User: The target is an ARID domain-containing protein from Spiralia, possibly just one domain of it.

Target sequence: LKQLYELSDDPKRKNFLDDLFSFMQKRGTPVNRIPIMAKQTLDLYELFQLVVSKGGLVEVINKKLWREVTKGLNLPSSITSAAFTLRTQYMKYLYPYECERLKLSTLSELQYAVDGNR

Starting binder: SNLTPEEALKEFSKYWSFEEFVDFIDENGGDNPEALFEEIREDFNEEDKEVFDVVVEMYREYKAQ

The two are predicted to dock like this:
Amino acid sequence: LKQLYELSDDPKRKNFLDDLFSFMQKRGTPVNRIPIMAKQTLDLYELFQLVVSKGGLVEVINKKLWREVTKGLNLPSSITSAAFTLRTQYMKYLYPYECERLKLSTLSELQYAVDGNR
Amino acid sequence: SNLTPEEALKEFSKYWSFEEFVDFIDENGGDNPEALFEEIREDFNEEDKEVFDVVVEMYREYKAQ
Repeated sequence: LKQLYELSDDPKRKNFLDDLFSFMQKRGTPVNRIPIMAKQTLDLYELFQLVVSKGGLVEVINKKLWREVTKGLNLPSSITSAAFTLRTQYMKYLYPYECERLKLSTLSELQYAVDGNR
Repeated sequence: SNLTPEEALKEFSKYWSFEEFVDFIDENGGDNPEALFEEIREDFNEEDKEVFDVVVEMYREYKAQ
């Protein structure tokens, strides 16, 4: 997990990762492996900031904002592949934390958003 | 893969229902969903690839009916 801490010198990065990993451990879902996407370390701090800046996961899903998130992470993936994969990774590593710390949505709102409401 | 369809779907369903996955592939895969499967697969780590490969086979069987 040290690789995540070394992705930038921003002191807020360390504070975020410490809190995230402590939270996930207390929740019984510890982050045991560095998240990998497209054969690269997935920057959980930047991913969280990007999604939160757009209003949270549910808002990104509802407004289809994965293009902007993908570009913000400089990922080599196609927009379509990244939309699938980033949602999966966000739900695995970040969404419980977003709910607890920021309360931008509830699980019910997420389920409504993913049920194909067009 | 040592995963059964039931085991793979249980893990996958934490993030995507099978029906939602089928809709996503049908809307975004066009005439060649296999190219999209390969792109997604290459984004995942090895553990997630194993689950994904089983779910893709379930999709193929579903569409063949």

Expert: All structures and binding effects here are predicted, not measured, and could be mistaken.

User: What would you expect from Asn28Ala in the binder?

Expert: Expect roughly unchanged binding. Asn28, in helix 2, rests against the target's Thr80, which alanine only grazes. The binder's Phe24 also loses Thr80, so these contacts seem to matter little. The starting binder remains the best design so far.

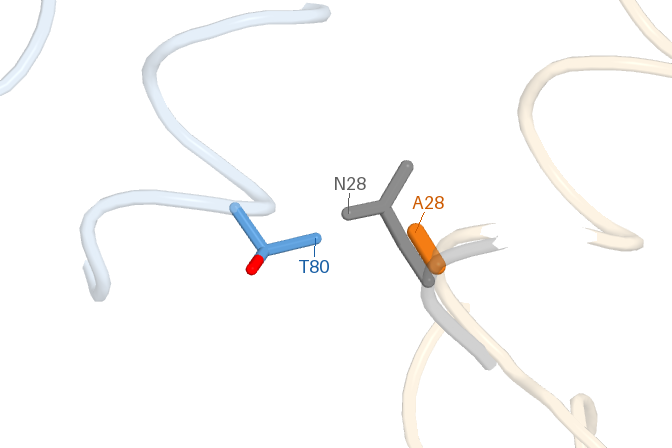
Asn28Ala beside Thr80, with the old side chain gray, the new one orange and target residues blue. Only one of the repeated predictions is pictured each time, with dashes for its possible hydrogen bonds; the description keeps to bonds found in a majority of the models.

User: How does binding shift, if at all, with Phe21Asn?

Expert: It shifts sharply downward in the prediction. Phe21, in helix 2, is one of several binder aromatics around the target's Phe84. A small polar amide probably cannot replace that greasy ring, though the variant's placement is too uncertain to read its contacts. Phe21 stays.

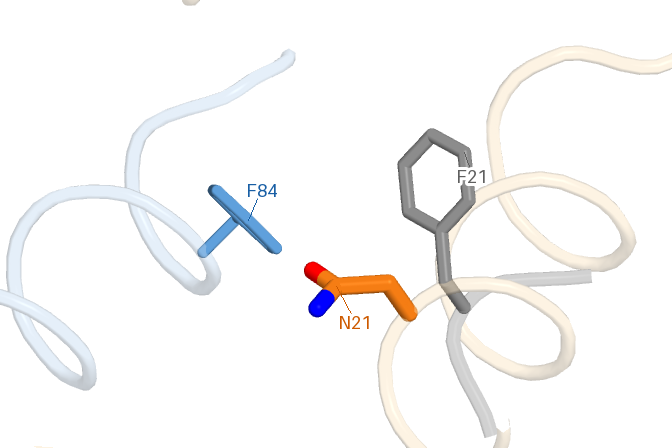
Phe21Asn near the target's Phe84.

User: What's the effect of Phe12Ile?

Expert: Negative, and strongly so, as modelled. Phe12 reaches from helix 1 to the target's Phe84, whereas isoleucine makes no lasting contact with the target. Being hydrophobic is apparently not enough without the ring's reach and flat face. The edit is dropped.

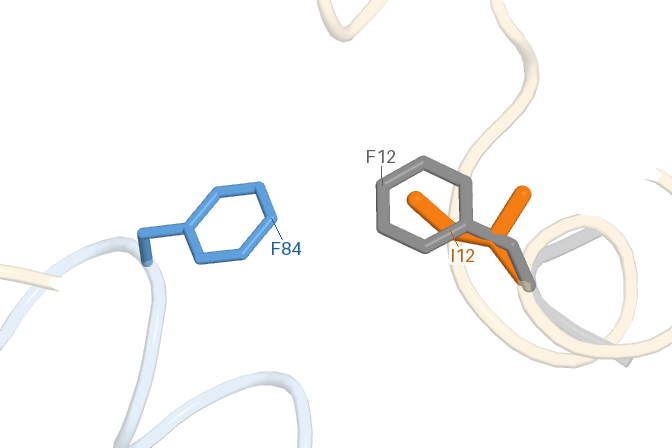
Phe12Ile near the target's Phe84.

User: What does Asp43Tyr do to affinity?

Expert: It lowers predicted affinity, so it is set aside. Asp43, in helix 3, touches the target's Met37 and Thr85 and hydrogen-bonds to Ser77, Ser81 and the Ala38 backbone. Tyrosine keeps most of this and adds Ala82 and a bond to the Pro76 backbone, but loses the Ser81 bond. A compact polar group may fit this spot better than a bulky ring.

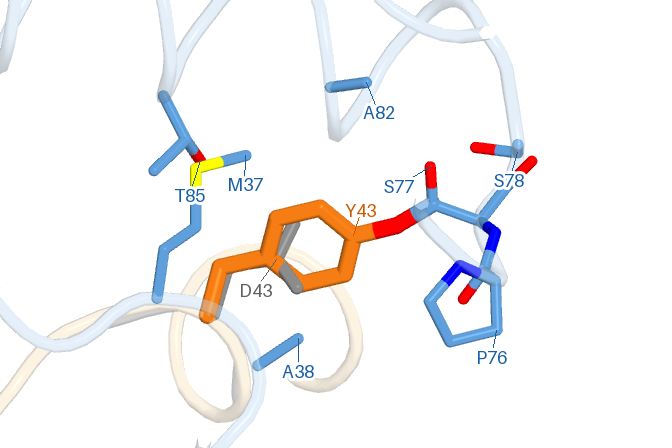
Asp43Tyr among the target's Met37, Ala38, Pro76, Ser77, Ala82 and Thr85.

User: What should I expect from Ile40Arg?

Expert: Expect weaker binding, likely. Ile40, in helix 3, lies against the target's Ser81 and Phe84. Arginine keeps Phe84 and hydrogen-bonds to Thr85 and the Thr80 backbone, but gives up Ser81. Those bonds probably don't repay putting a charge beside the hydrophobic cluster. Isoleucine stays.

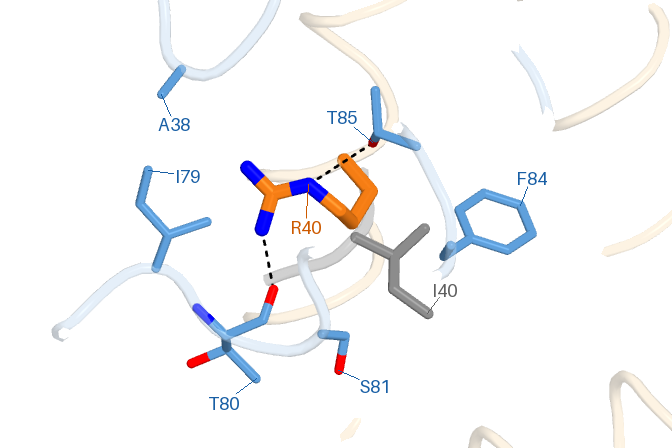
Ile40Arg with the target's Thr80, Ser81, Phe84 and Thr85.

User: Does binding shift with Phe12Thr?

Expert: The computed shift is steeply downward. Like isoleucine, threonine fails to hold the target's Phe84, and the binder's Trp16 also loses its contact with target Arg87. Both replacements are short and branched, which suggests this position needs the large ring. Phe12 is kept.

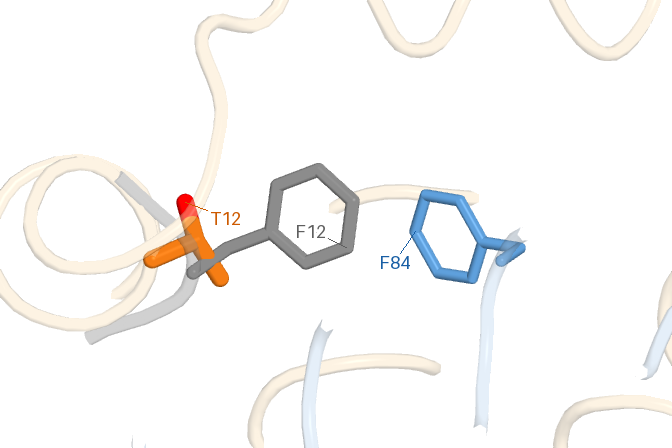
Phe12Thr near the target's Phe84.

User: What's the effect of Asn45Ser?

Expert: Neutral, by prediction. This binder loop residue only brushes the target's Ile36, as either asparagine or serine, so there seems little to gain or lose. The edit isn't carried forward.

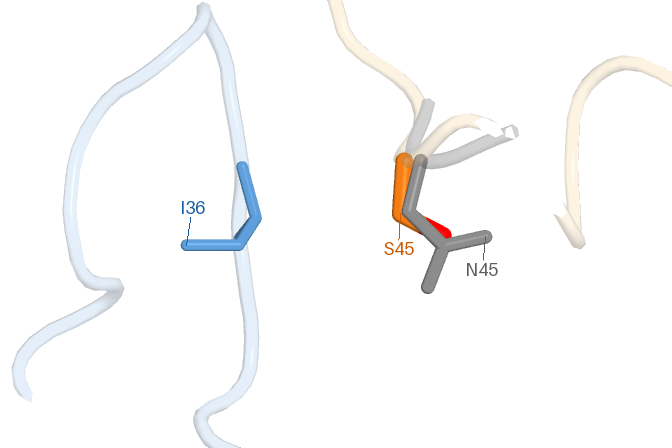
Asn45Ser near the target's Ile36.

User: What does Tyr15Ala do to affinity?

Expert: It lowers modelled affinity. Tyr15, in helix 1, spreads across the target's Thr88, Met91 and Lys92, while its backbone hydrogen-bonds to Arg87. Alanine keeps that bond and Met91 but cannot reach Thr88 or Lys92. The uncovered surface is the likely cost, and tyrosine stays.

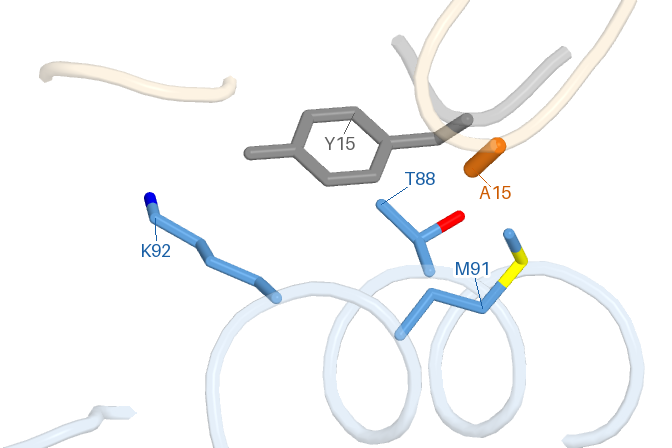
Tyr15Ala against the target's Thr88, Met91 and Lys92.

User: What would you expect with Phe24Trp?

Expert: Expect stronger binding, probably. Phe24, in helix 2, contacts the target's Thr80 and Phe84; tryptophan contacts Ser81 and Phe84. Nearby, the binder's Leu36 gains Ser81, and its Glu39 trades a hydrogen bond to Ser78 for bonds to Ser81 and the Thr80 backbone. The larger ring may fill the space beside Phe84 more fully. This becomes the best design so far, and the next round builds on it.

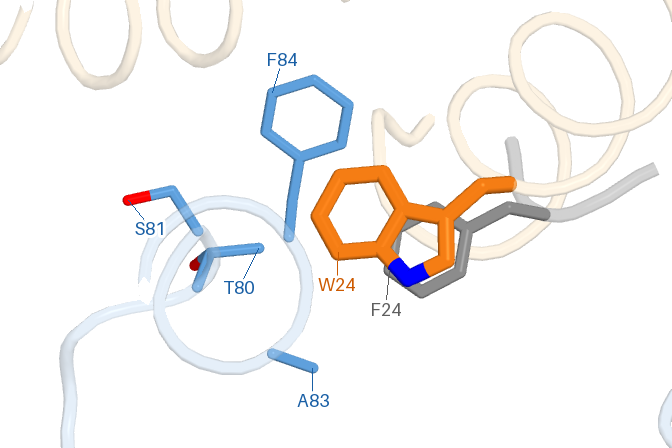
Phe24Trp with the target's Thr80, Ser81, Ala83 and Phe84.

User: Which way, if any, does binding shift with Trp16Asp?

Expert: Far downward, according to the prediction. Trp16, in the loop after helix 1, leans on the target's Phe84 and Arg87 and hydrogen-bonds to Thr88. The variant has no reliable modelled position on the target, but aspartate presumably can replace neither the broad ring nor its hydrogen-bond donor. Trp16 stays.

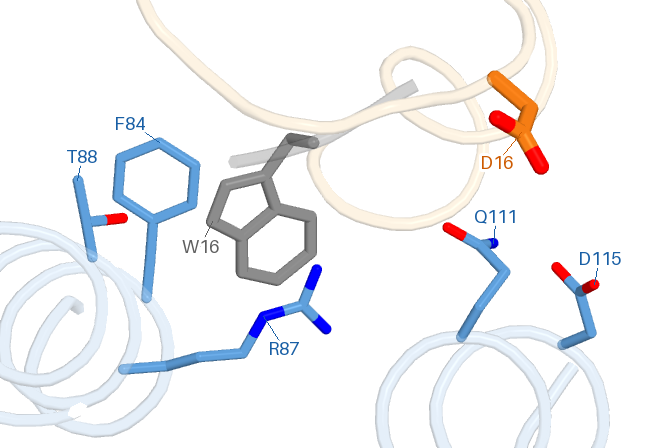
Trp16Asp, laid onto the earlier design's pose, near the target's Phe84, Arg87 and Thr88.

User: What's the effect of Asp43Asn?

Expert: Positive, as computed. In the Trp24 design, Asp43 touches the target's Met37 and Thr85 and hydrogen-bonds to the Ala38 backbone. Asparagine holds on to these partners and adds hydrogen bonds to Ser77, Ser81 and Thr85. It is compact, unlike tyrosine, and its amide both donates and accepts, which probably suits these hydroxyls. The binder's Trp24 also moves from Ser81 to Thr80, and its Glu39 regains Ser78. Phe24Trp/Asp43Asn is now the best design so far.

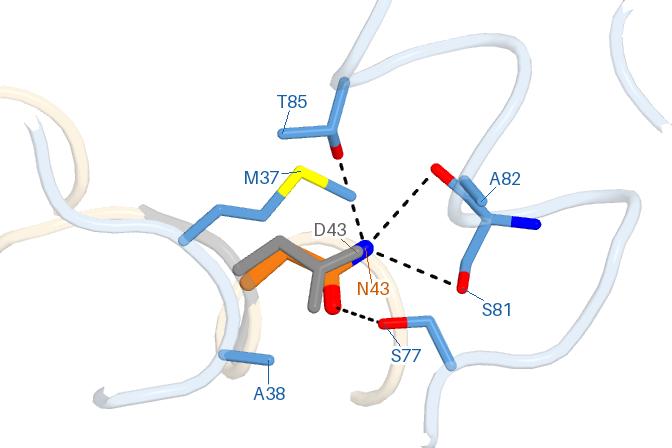
Asp43Asn, with the old binder laid onto the new pose, among the target's Met37, Ala38, Ser77, Ser81 and Thr85.

User: What does Glu39Asp do to affinity?

Expert: Nothing meaningful; predicted affinity holds steady. Glu39, in helix 3, hydrogen-bonds to the target's Ser78, while the shorter aspartate only skims Ser78 and Ser81. That bond appears dispensable, but with no gain, glutamate stays.

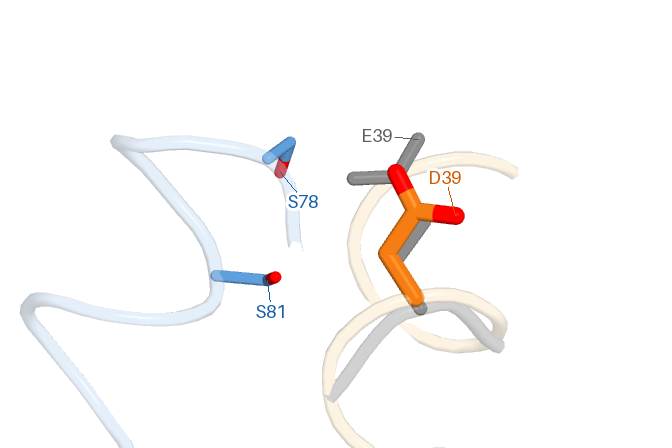
Glu39Asp near the target's Ser78 and Ser81.

User: What would you expect from Trp24Tyr?

Expert: Expect much weaker binding. Tyrosine still touches the target's Thr80 and Phe84 and adds a hydrogen bond to the Thr80 backbone, so its own contacts don't explain the drop. However, the binder's Asn43 loses its bonds to the Ala38 and Ser81 backbones. Since phenylalanine was workable here, the hydroxyl may be disturbing the fit. Trp24 is kept.

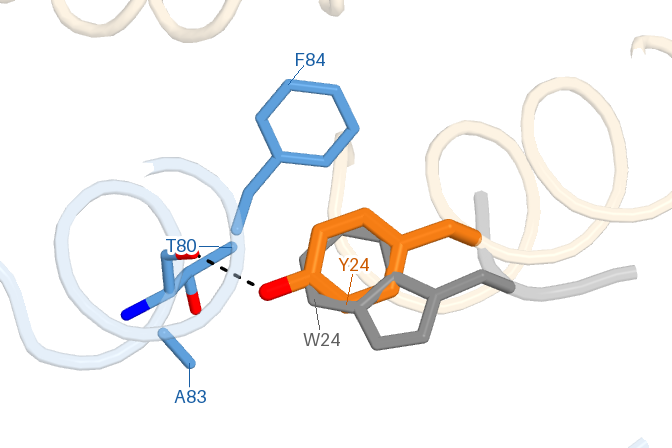
Trp24Tyr with the target's Thr80, Ala83 and Phe84.

User: How does binding shift with Glu42Ile, if it does?

Expert: It is predicted to shift downward. Glu42, in helix 3, forms a salt bridge with the target's Lys39. Isoleucine has no charge to offer and makes only glancing contact with Ala38 and Lys39. The lost pairing is the likely cause, and the edit is discarded.

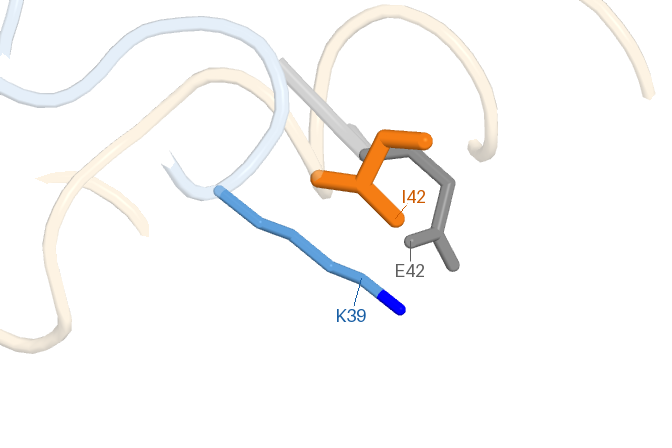
Glu42Ile beside the target's Lys39.

User: And the effect of Phe21Arg?

Expert: Negative, with a large predicted loss. Arginine gives up the target's Phe84 and finds no stable partner, while the binder's Tyr15 slides from Thr88 and Lys92 toward Leu107 and Leu110. Together with the asparagine result, this suggests polar side chains disrupt the aromatic cluster. Phe21 remains.

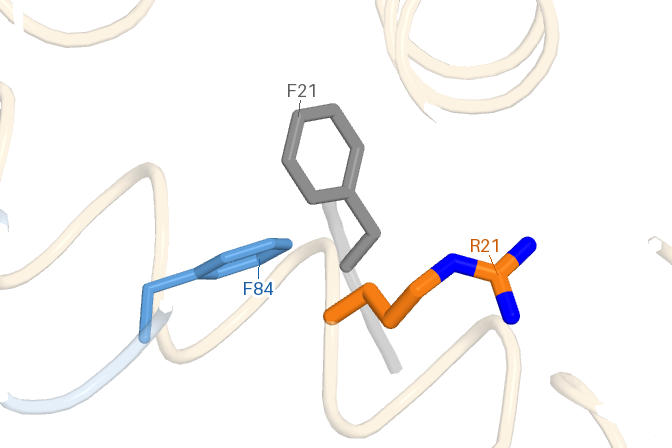
Phe21Arg near the target's Phe84.

User: What does Asn28Glu do to affinity?

Expert: Computed affinity hardly moves. In the best design so far, Asn28 only grazes the target's Thr80, and glutamate does the same. As with alanine, the position looks peripheral and tolerant. The edit isn't adopted.

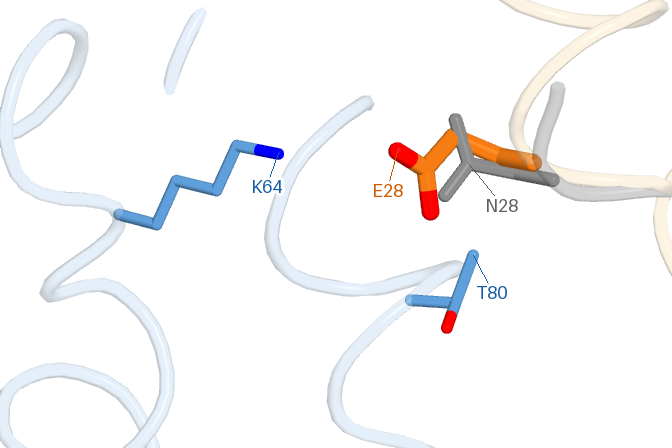
Asn28Glu near the target's Lys64 and Thr80.

User: What should I expect with Leu36Gln?

Expert: Expect considerably weaker binding. Leu36, in helix 3, sits against the target's Thr80 and Ser81. Glutamine keeps Thr80 and hydrogen-bonds to Ser78, but loses Ser81. Meanwhile the binder's Trp24 leaves Phe84 and its Trp16 loses the bond to Thr88. Leucine may help hold the aromatic cluster in place, and it stays.

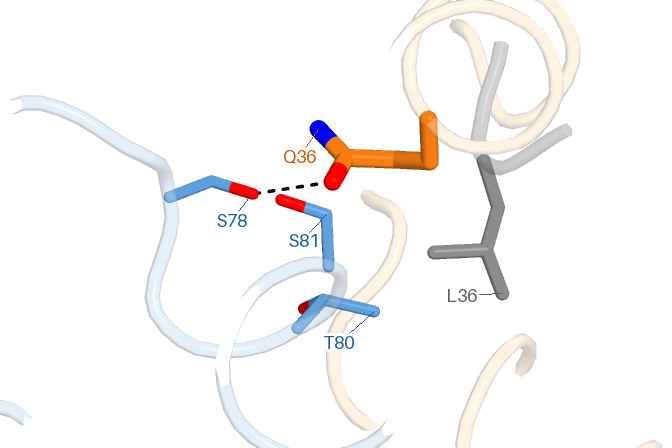
Leu36Gln with the target's Ser78, Thr80 and Ser81.

User: Is there any shift in binding with Tyr15Arg?

Expert: A large downward one, as modelled. Arginine keeps tyrosine's contacts with the target's Arg87, Thr88, Met91 and Lys92, but brings a positive charge close to Lys92. Alanine's milder loss suggests that repulsion costs more than leaving this patch partly bare. Tyr15 is retained.

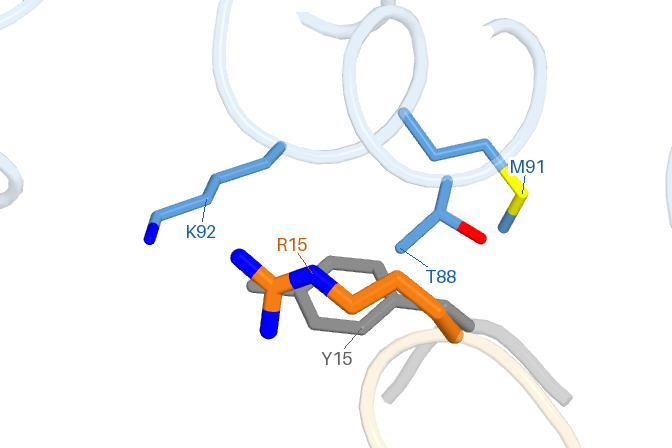
Tyr15Arg against the target's Thr88, Met91 and Lys92.

User: What's the effect of Asp48Ser?

Expert: Neutral, in the prediction. Asp48, in helix 4, forms a salt bridge with the target's Lys92, and serine makes no persistent contact. The binder's Glu47 also loses its bridge to target Arg33. These pairs may be too exposed to water to contribute much. The edit isn't kept.

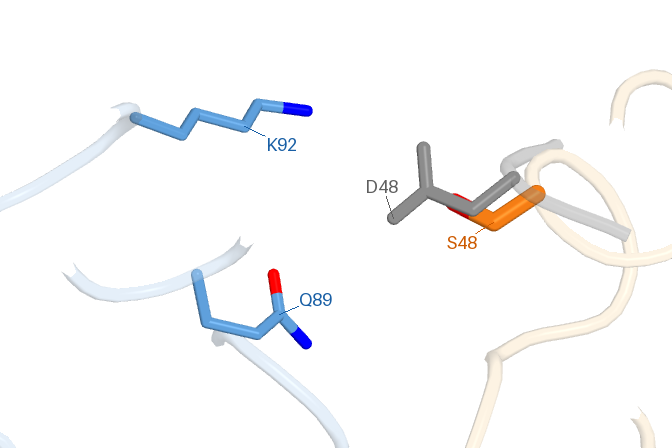
Asp48Ser near the target's Gln89 and Lys92.

User: Which design comes out best overall?

Expert: Phe24Trp/Asp43Asn, which is predicted to bind better than the starting binder and has a confidently modelled interface.

Its sequence: SNLTPEEALKEFSKYWSFEEFVDWIDENGGDNPEALFEEIRENFNEEDKEVFDVVVEMYREYKAQ

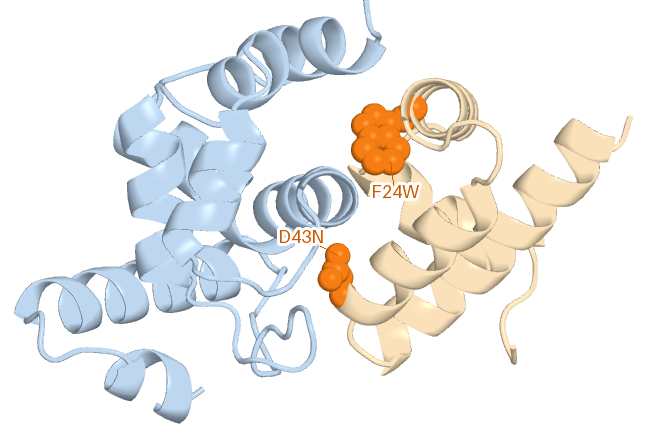
The final complex, with the target pale blue, the binder pale orange and the changed side chains, Trp24 and Asn43, as orange spheres.

User: So what does this target want from a binder?

Expert: The predictions favor a hydrophobic, largely aromatic cradle around the target's Phe84. On the binder, that means phenylalanine at 12 and 21, tryptophan at 16 and 24, and isoleucine at 40, with leucine alongside at 36. The binder's Phe44 and Phe52 also touch Phe84 but were not varied.

Beside that core, they favor tyrosine at 15 to cover the target's Thr88, Met91 and Lys92, a compact amide at 43 to bond with Ser77, Ser81 and Thr85, and an acid at 42 facing Lys39. Binder positions 28, 39, 45 and 48 tolerate the replacements tried.

The predictions argue against smaller or polar residues in the cradle, tyrosine at 24 or 43, and a positive charge at 15 next to the target's Lys92. They also warn against trading a snug hydrophobic contact for an extra hydrogen bond, an exchange that lowers predicted binding at both 36 and 40.